Student: The target is the B3/B4 tRNA-binding domain-containing protein from Levilactobacillus spicheri.

Target sequence: MSRFIIDPSFSTLFPAAQIGVVVAHHLDQSAGFPAAELAQANHDAQQFLGADPFSQNPVVQTWRAVYHQFKTKKGARSSIEALLKRVDKGQPVHPIAPLVDAYNTISLRYGLPVGGEDLATFVGNMHLTVATGGEAFWPLGSDHNEPALPGEVIYRDQQDVICRCFNWREGQRTLLTDRTRDAVFVLEQPQGTGPVAAAVPALADLLTTHFQATVTTQILTADSPELVLD

Starting binder: MDVDDEFEELFELFLRLARSSSRSRRRRSELAYAVRMWLLRVLIDFAIDEREFASFLRWVRRHLGGNPAFGRLIRLLRRLFRRIKGDDD

This is the structural model for those sequences.
């Protein structure tokens, strides 16, 4: 029985964190994801913009401060900053794939990082943790190991690193594909206040509506740090 | 042609080449997702440097290097990468 666990080392860094988790089973991707949903989310993301320079937008400031609290790889930025930068440049986030489009819709609409992984690929438990250093990571689109740095916030399972610097980079092994039927989605809120309480049920609704999924949700905290994935 | 249209044309070429280069339906699906996610990462303006891009090109060669159109694909990828990095100043 596999679990998703927030390790004590992570909770020491972010004691007020509220980590949204959405577990989806029986995903049917055959109908795809409506382009109109993602298009509306790109429009909705304008609510997080308008500051000059871009770095002064509150969501961007918040996440840059979060990345200053742990050992980061040079150049690492939150996925929400990346999405908002495209919207700010007038270059909306492009459709990629049905499940990715669904979690990017929520990320854009609520202003927080959202990512997902294929549950069938995990080895043992999934952990949100602080790296001791040297944990293997095989990045998407790469043929070499790029190990985690000591003090880095990572996701990992028993085999290796799933994501580095929160969800800044993901690995090849656990990637969502058009064949994925069982997935976990993680909505990252390392602060005690923010949009995760609203974003979690919104993602669950998209997965139920468009993929006919059976969905379980929970918000993990230091006091309630784990969820059964299966 | 804007960057998004060029990305779609490049991605469709990449998918076609991936399908012709692997007999495994599962491996072709995994390759297609990896390529789309990587190209999106470049388009989303993450700080992908020349080292990461070179690593990606080696990965592409490993999976598609025997395809007659590989040279053209690499030239198009290099052009797109330079265009995006020029816009990111």
């Amino acid at each position: 029985m596999s679990r998703f666990i927030i390790d004590p080392s992570f909770s020491t860094l972010f004691p007020a964190a509220q980590i949204g988790v959405v577990v989806a089973h029986h995903l049917d991707q055959s109908a795809g994801f409506p382009a109109a949903e993602l298009a509306q989310a790109n429009h909705d993301a304008q609510q997080f913009l308008g500051a000059d320079p871009f770095s002064q937008n509150p969501v961007v400031q918040t996440w840059r401060a979060v990345y200053h609290q742990f050992k980061t790889k040079k150049g690492a930025r939150s996925s929400i900053e990346a999405l908002l930068k495209r919207v700010d440049k007038g270059q909306p986030v492009h459709p990629i794939a049905p499940l990715v489009d669904a979690y990017n819709t929520i990320s854009l609409r609520y202003g927080l990082p959202v990512g997902g992984e294929d549950l069938a690929t995990f080895v043992g438990n999934m952990h949100l943790t602080v790296a001791t250093g040297g944990e293997a990571f095989w990045p998407l689109g790469s043929d070499h190991n790029e190990p985690a740095l000591p003090g880095e916030v990572i996701y990992r399972d028993q085999q290796d690193v799933i994501c580095r610097c929160f969800n800044w980079r993901e690995g090849q092994r656990t990637l969502l594909t058009d064949r994925t039927r069982d997935a976990v989605f993680v909505l990252e809120q390392p602060q005690g206040t923010g949009p995760v309480a609203a974003a979690v049920p919104a993602l669950a609704d998209l997965l139920t509506t468009h993929f006919q999924a059976t969905v379980t949700t929970q918000i993990l905290t230091a006091d309630s740090p784990e969820l059964v994935l299966d | 042609m804007d960057v998004d249209d060029e990305f779609e044309e490049l991605f469709e070429l990449f998918l076609r080449l991936a399908r012709s280069s692997s007999r495994s339906r599962r491996r072709r699906s995994e390759l297609a997702y990896a390529v789309r996610m990587w190209l999106l990462r470049v388009l989303i303006d993450f700080a992908i440097d020349e080292r990461e891009f070179a690593s990606f090109l080696r990965w592409v060669r490993r999976h598609l290097g025997g395809n007659p159109a590989f040279g053209r694909l690499i030239r198009l990828l290099r052009r797109l990468f330079r265009r995006i990095k020029g816009d990111d100043d």

Tutor: All structures and outcomes here are computed predictions, not laboratory measurements.

Student: The first round is Ile44Val, in the binder's second helix. Does it reduce affinity?

Tutor: Ile44's contacts are unknown, since the starting binder cannot be placed reliably. Predicted affinity rises, and this becomes the best design so far. Val44 rests against target Arg86, where a shorter side chain may fit more easily.

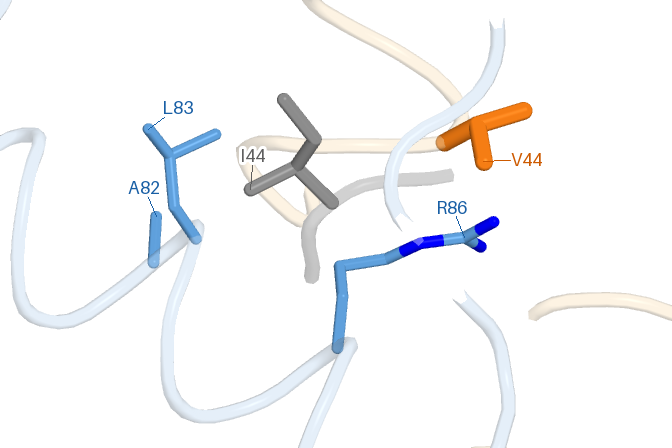
Ile44Val near target Ala82, Leu83 and Arg86, with the old side chain gray, the new one orange and target residues blue. Dashes in these pictures mark polar contacts in a single prediction; some don't hold up in repeat predictions, and the text doesn't count them.

Student: Is Arg41Gln, in the same helix, bad news?

Tutor: Arg41 hydrogen-bonds to target Tyr103 and forms a salt bridge with Glu170. Yes, predicted binding suffers. The binder's position becomes uncertain, perhaps because glutamine is too short to replace those links.

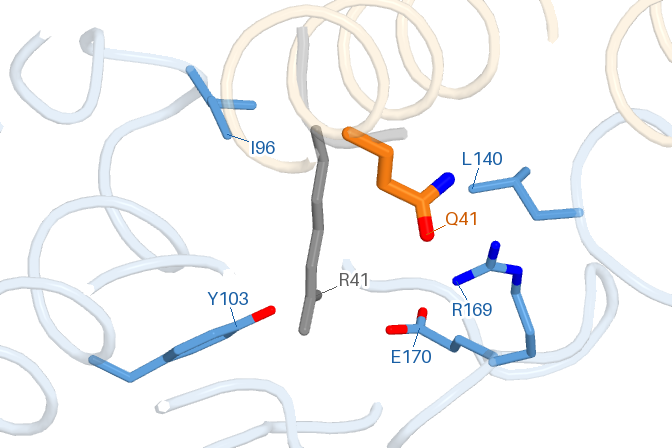
Arg41Gln laid onto the earlier pose, near target Tyr103 and Glu170.

Student: Is Arg58Val, in the third helix, worth it?

Tutor: Arg58 forms a salt bridge with target Asp143. Not for binding; little change is expected, so arginine stays. Valine makes no lasting contact, which suggests that the bridge is dispensable.

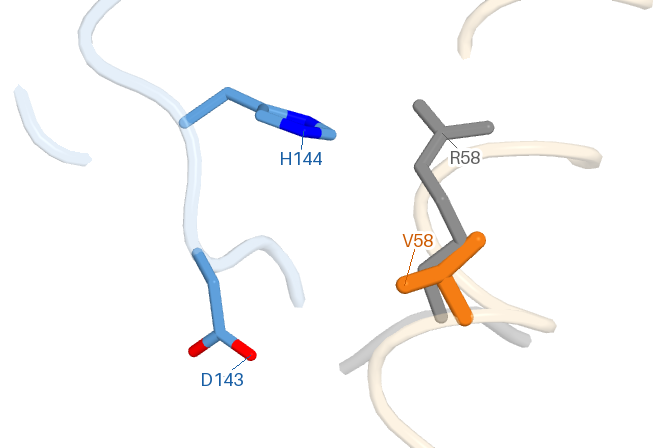
Arg58Val near target Asp143 and His144.

Student: Does nearby Phe56Thr loosen the binder's hold?

Tutor: Phe56 lies against target Gly141. Yes, the predicted hold weakens, and no clear pose remains. Glycine leaves its backbone exposed, and threonine probably cannot cover it as a flat ring does.

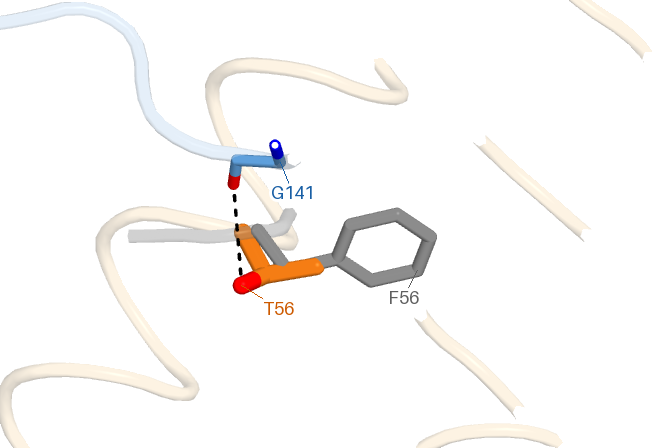
Phe56Thr near target Gly141.

Student: Is Arg41Ile better, worse or the same as the best design so far?

Tutor: This again removes the links to target Tyr103 and Glu170. Worse, by prediction, with no dependable placement. Isoleucine presumably lacks both the reach and a polar tip.

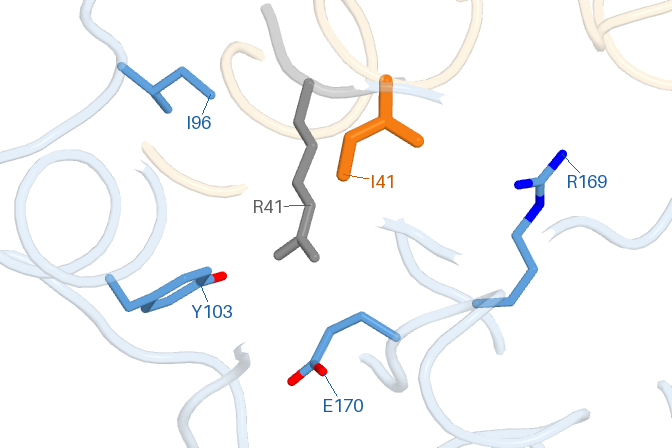
Arg41Ile near target Tyr103 and Glu170.

Student: Would the binder bind better or worse after Trp59Asn?

Tutor: Trp59, in the third helix, covers target Gly141 and Ser142. Worse, the prediction says. The pose becomes unreliable, probably because small, polar asparagine cannot supply that broad surface.

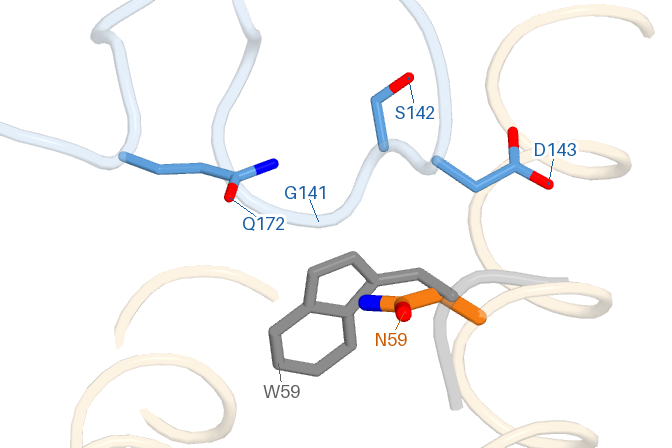
Trp59Asn near target Gly141 and Ser142.

Student: Does Phe56Tyr reduce affinity?

Tutor: This is the ring against target Gly141 again. Yes, predicted affinity falls, and the binder finds no settled position. Tyrosine adds only a hydroxyl, so the site may lack room or a partner for it.

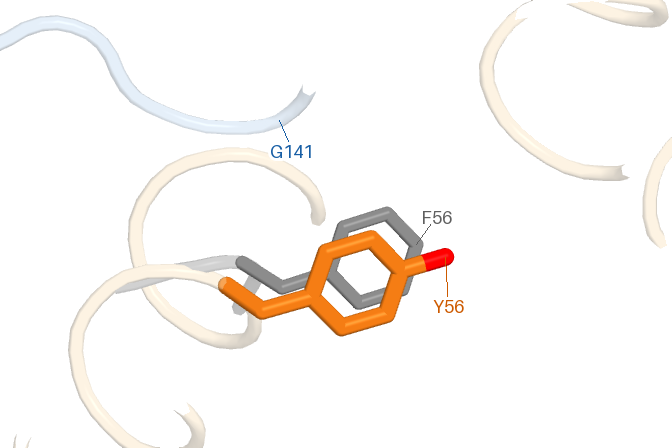
Phe56Tyr near target Gly141.

Student: Is Ser29Glu, early in the second helix, bad news?

Tutor: Ser29 hydrogen-bonds to target Asp178. Yes, binding is predicted to suffer, leaving the pose in doubt. Glutamate is longer and could crowd or repel the aspartate.

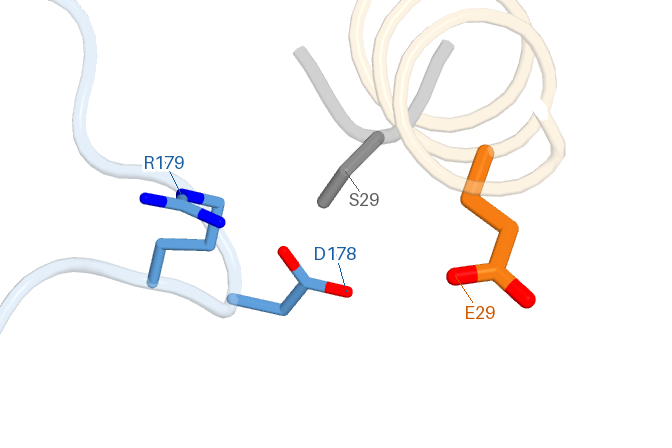
Ser29Glu near target Asp178 and Arg179.

Student: What about Glu8Leu + Phe11Arg + Glu30Arg + Leu43Gln? Worth it?

Tutor: In the first helix, Glu8 grazes target His94. Phe11 there, and Glu30 and Leu43 in the second, have no steady partners. Probably, yes: a large gain is predicted, and all four edits carry forward.

Leu8 still only brushes His94. Arg11 hydrogen-bonds to the target backbone at Pro95, and Arg30 does so at Gln172 and Arg173. Gln43 nestles against target Arg86, Val93 and His94, hydrogen-bonding to Arg86 and the His94 backbone. Long polar side chains reaching target loops may explain the gain, but no edit can be credited alone.

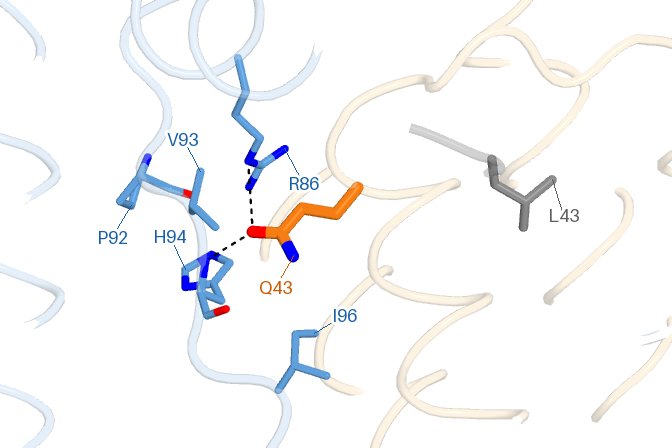
Leu43Gln, with the old binder laid onto the new pose, near target Arg86, Val93 and His94.

Student: Does Phe56Trp loosen the hold?

Tutor: Phe56 still sits against target Gly141. Yes, the predicted hold is far weaker, with no trustworthy pose. Smaller, hydroxylated and larger replacements all lose ground, suggesting a close fit around phenylalanine.

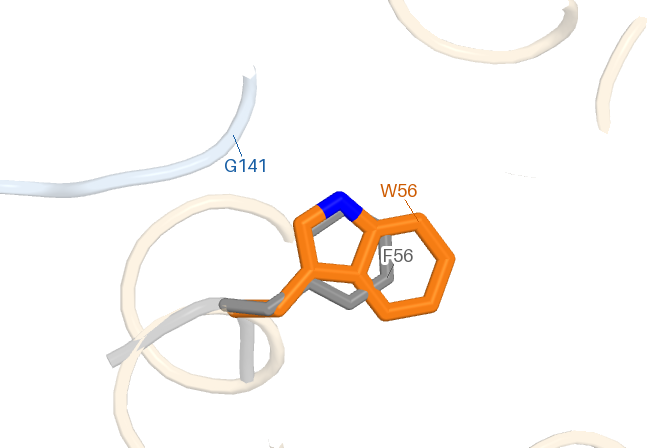
Phe56Trp near target Gly141.

Student: Is Asp4Thr, in the first helix, better, worse or the same?

Tutor: Asp4 forms a salt bridge with target Arg86. Far worse, by prediction. Thr4 hydrogen-bonds to target Gln91 and touches His94, but these apparently cannot make up for the lost charge pair.

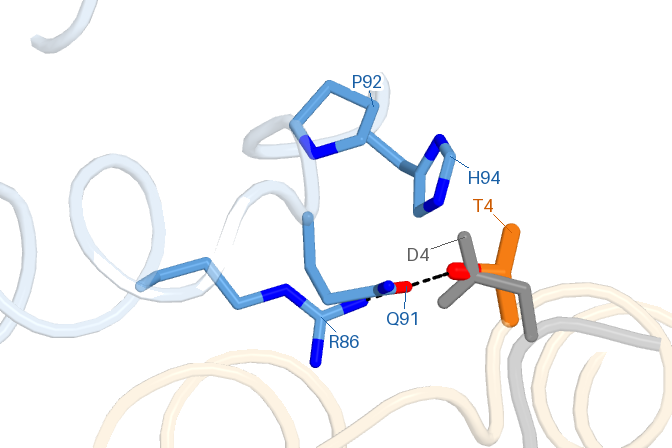
Asp4Thr near target Arg86, Gln91 and His94.

Student: Would binding be better or worse after Ser29Lys?

Tutor: Ser29 hydrogen-bonds to target Asp178 and now also touches Arg179. Predicted binding is much worse, and the placement is unclear. Since either charge does harm, this spot probably needs something small.

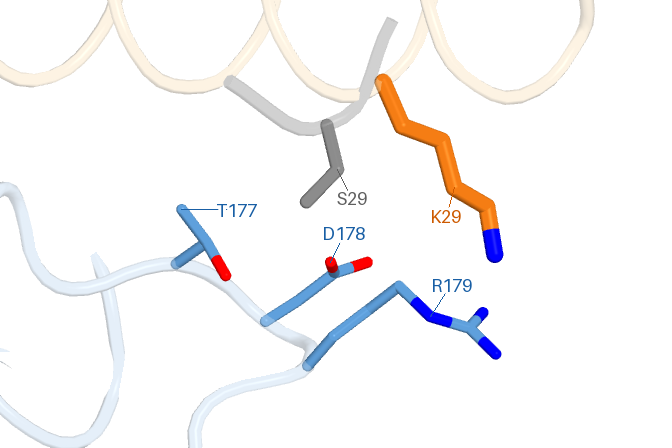
Ser29Lys near target Asp178 and Arg179.

Student: Does Arg25His + Arg36Glu + Met37Asn + Phe46Met reduce affinity?

Tutor: In the second helix, Arg25 sits near the like-charged target Arg179, Arg36 touches Ile96 and hydrogen-bonds to its backbone, and Met37 meets Val100 and Leu140. In the following loop, Phe46 contacts target Ser78, Ser79, Ala82, Trp168 and Arg169.

Yes, predicted affinity drops sharply, and no reliable pose survives. Losing nonpolar contact and the bond to Ile96 could both matter, but the edits cannot be judged separately.

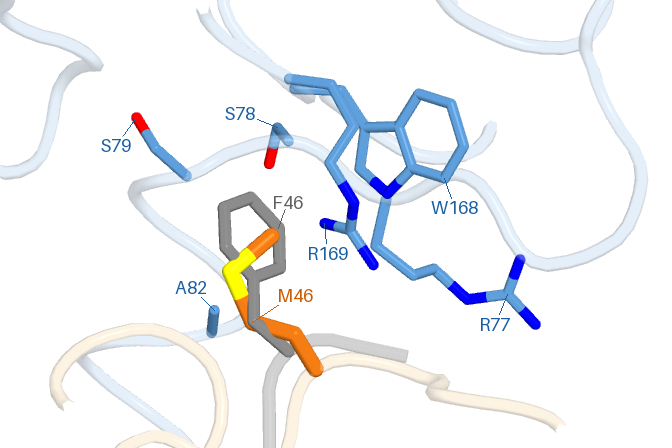
Phe46Met near target Ser78, Ala82, Trp168 and Arg169.

Student: Is Tyr33Ala + Leu40Phe, both in the second helix, bad news?

Tutor: Tyr33 spreads over target Ala97 and the stretch from Leu175 to Asp178, while Leu40 touches Ile96. No, good news: predicted binding rises greatly, and both edits are kept.

Ala33 retains contact with target Leu175 and Thr177, and Phe40 reaches Leu83 as well as Ile96. Binder Ser29 gains a hydrogen bond to Thr177, and Met37 meets Leu175. Trimming one side chain while enlarging another may seat the helix better, though neither edit is tested alone.

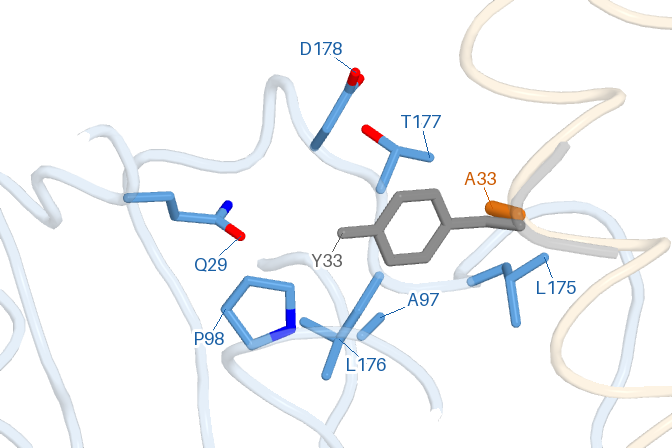
Tyr33Ala near target Ala97, Leu175, Thr177 and Asp178.

Student: Is Ile48Leu, in the loop after that helix, worth it?

Tutor: Ile48 only skims target Arg169. Not for binding; no real change is expected, and isoleucine stays. Leucine is just as peripheral. Binder Arg51 loses a salt bridge to target Glu146, apparently at little cost.

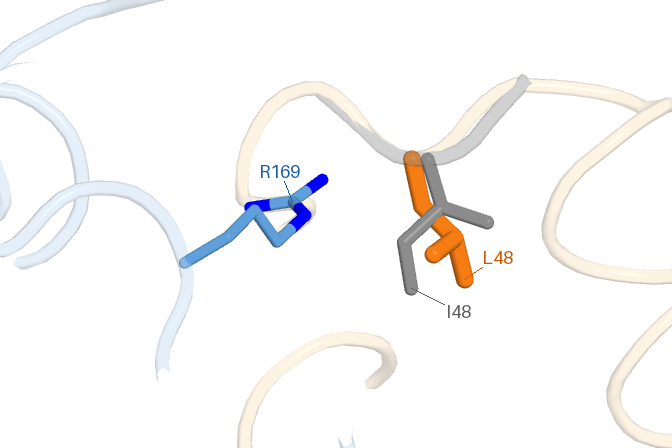
Ile48Leu near target Arg169.

Student: Does Ser55Asp, in the third helix, loosen the hold?

Tutor: Ser55 hydrogen-bonds to target Ser142 and His144. No, the predicted hold is about the same, and serine stays. Asp55 keeps a bond to His144 and leans against it, perhaps offsetting the lost Ser142 bond and the like charge of nearby target Glu146.

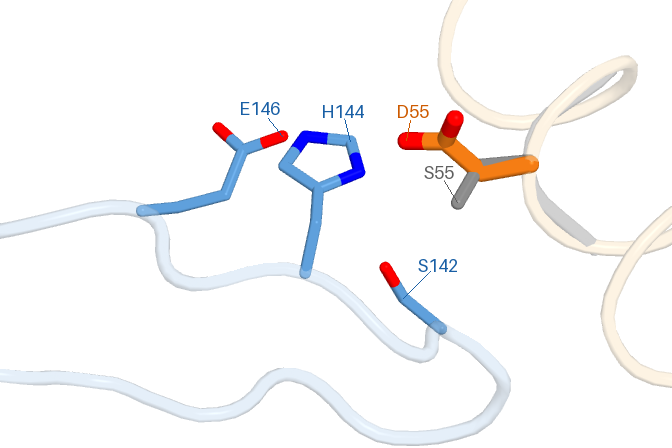
Ser55Asp near target Ser142, His144 and Glu146.

Student: Is Arg41Tyr better, worse or the same?

Tutor: By now Arg41 lies against target Leu140 and Arg169, close to the latter's positive charge. About the same, by prediction, so arginine remains. Tyr41 keeps both contacts and hydrogen-bonds to the backbone of target Glu170. Reach and a polar tip may matter more than charge, although glutamine and isoleucine were tried in an earlier design.

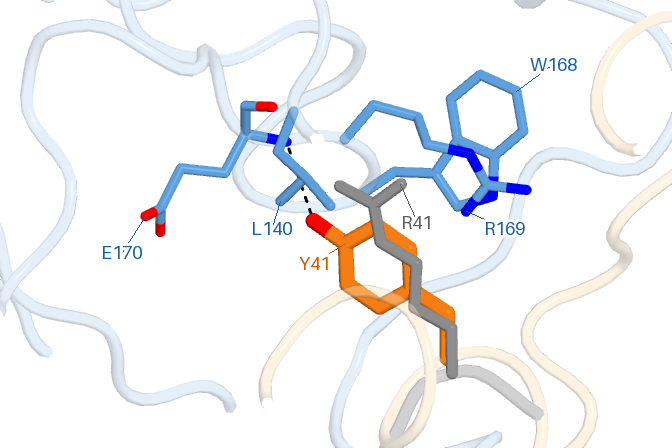
Arg41Tyr near target Leu140, Arg169 and Glu170.

Student: Would binding be better or worse after Val3Leu, in the first helix?

Tutor: Val3 has no steady contact with the target. Better, the prediction says, and the edit is kept. Leu3 has none either, while binder Gln43 loses hydrogen bonds to target Arg86 and His94, and Arg41 leaves Leu140. The contacts don't explain this gain, though leucine does generally favor helices more than valine.

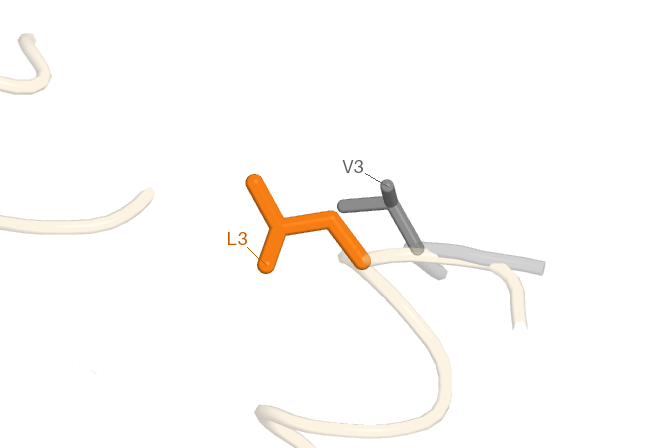
Val3Leu, with no target residue close enough to be drawn.

Student: Which design is best overall?

Tutor: The one carrying Val3Leu + Glu8Leu + Phe11Arg + Glu30Arg + Tyr33Ala + Leu40Phe + Leu43Gln + Ile44Val. It is predicted to bind far better than the start, with a confidently modelled interface.

Final binder: MDLDDEFLELRELFLRLARSSSRSRRRRSRLAAAVRMWLFRVQVDFAIDEREFASFLRWVRRHLGGNPAFGRLIRLLRRLFRRIKGDDD

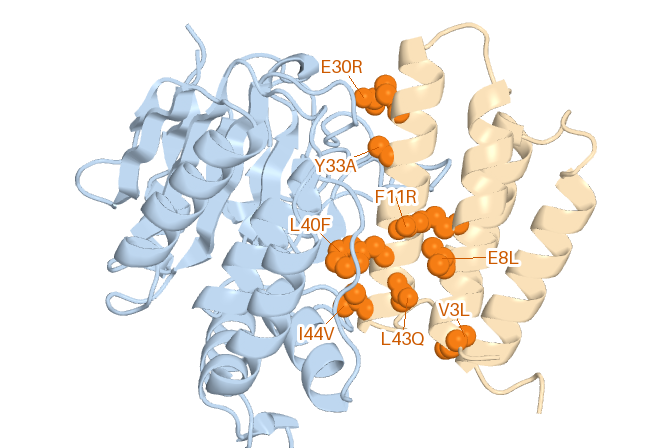
The final complex, with the target pale blue, the binder pale orange and side chains that differ from the start as orange spheres.

Student: So what does this target want from a binder?

Tutor: The predictions favor a second helix with well-sized nonpolar side chains: Val44 against target Ala82 and Leu83, Phe40 against Leu83, Val93 and Ile96, Met37 against Val100 and Leu175, and Ala33 against Leu175 and Thr177. In the third helix, they favor the rings of Phe56 and Trp59 over target Gly141.

Among polar contacts, they favor binder Asp4 paired with target Arg86, small Ser29 beside target Asp178, and a long, polar-tipped residue at binder position 41. Binder Arg11, Arg30 and Arg36 bond to the target's backbone, though their evidence, like that for positions 33, 37 and 40, comes from combined edits.

Binder positions 48, 55 and 58 tolerate the replacements tried. The predictions argue against long, charged side chains at 29, shorter ones at 41, giving up the acid at 4, and replacing Phe56 or shrinking Trp59.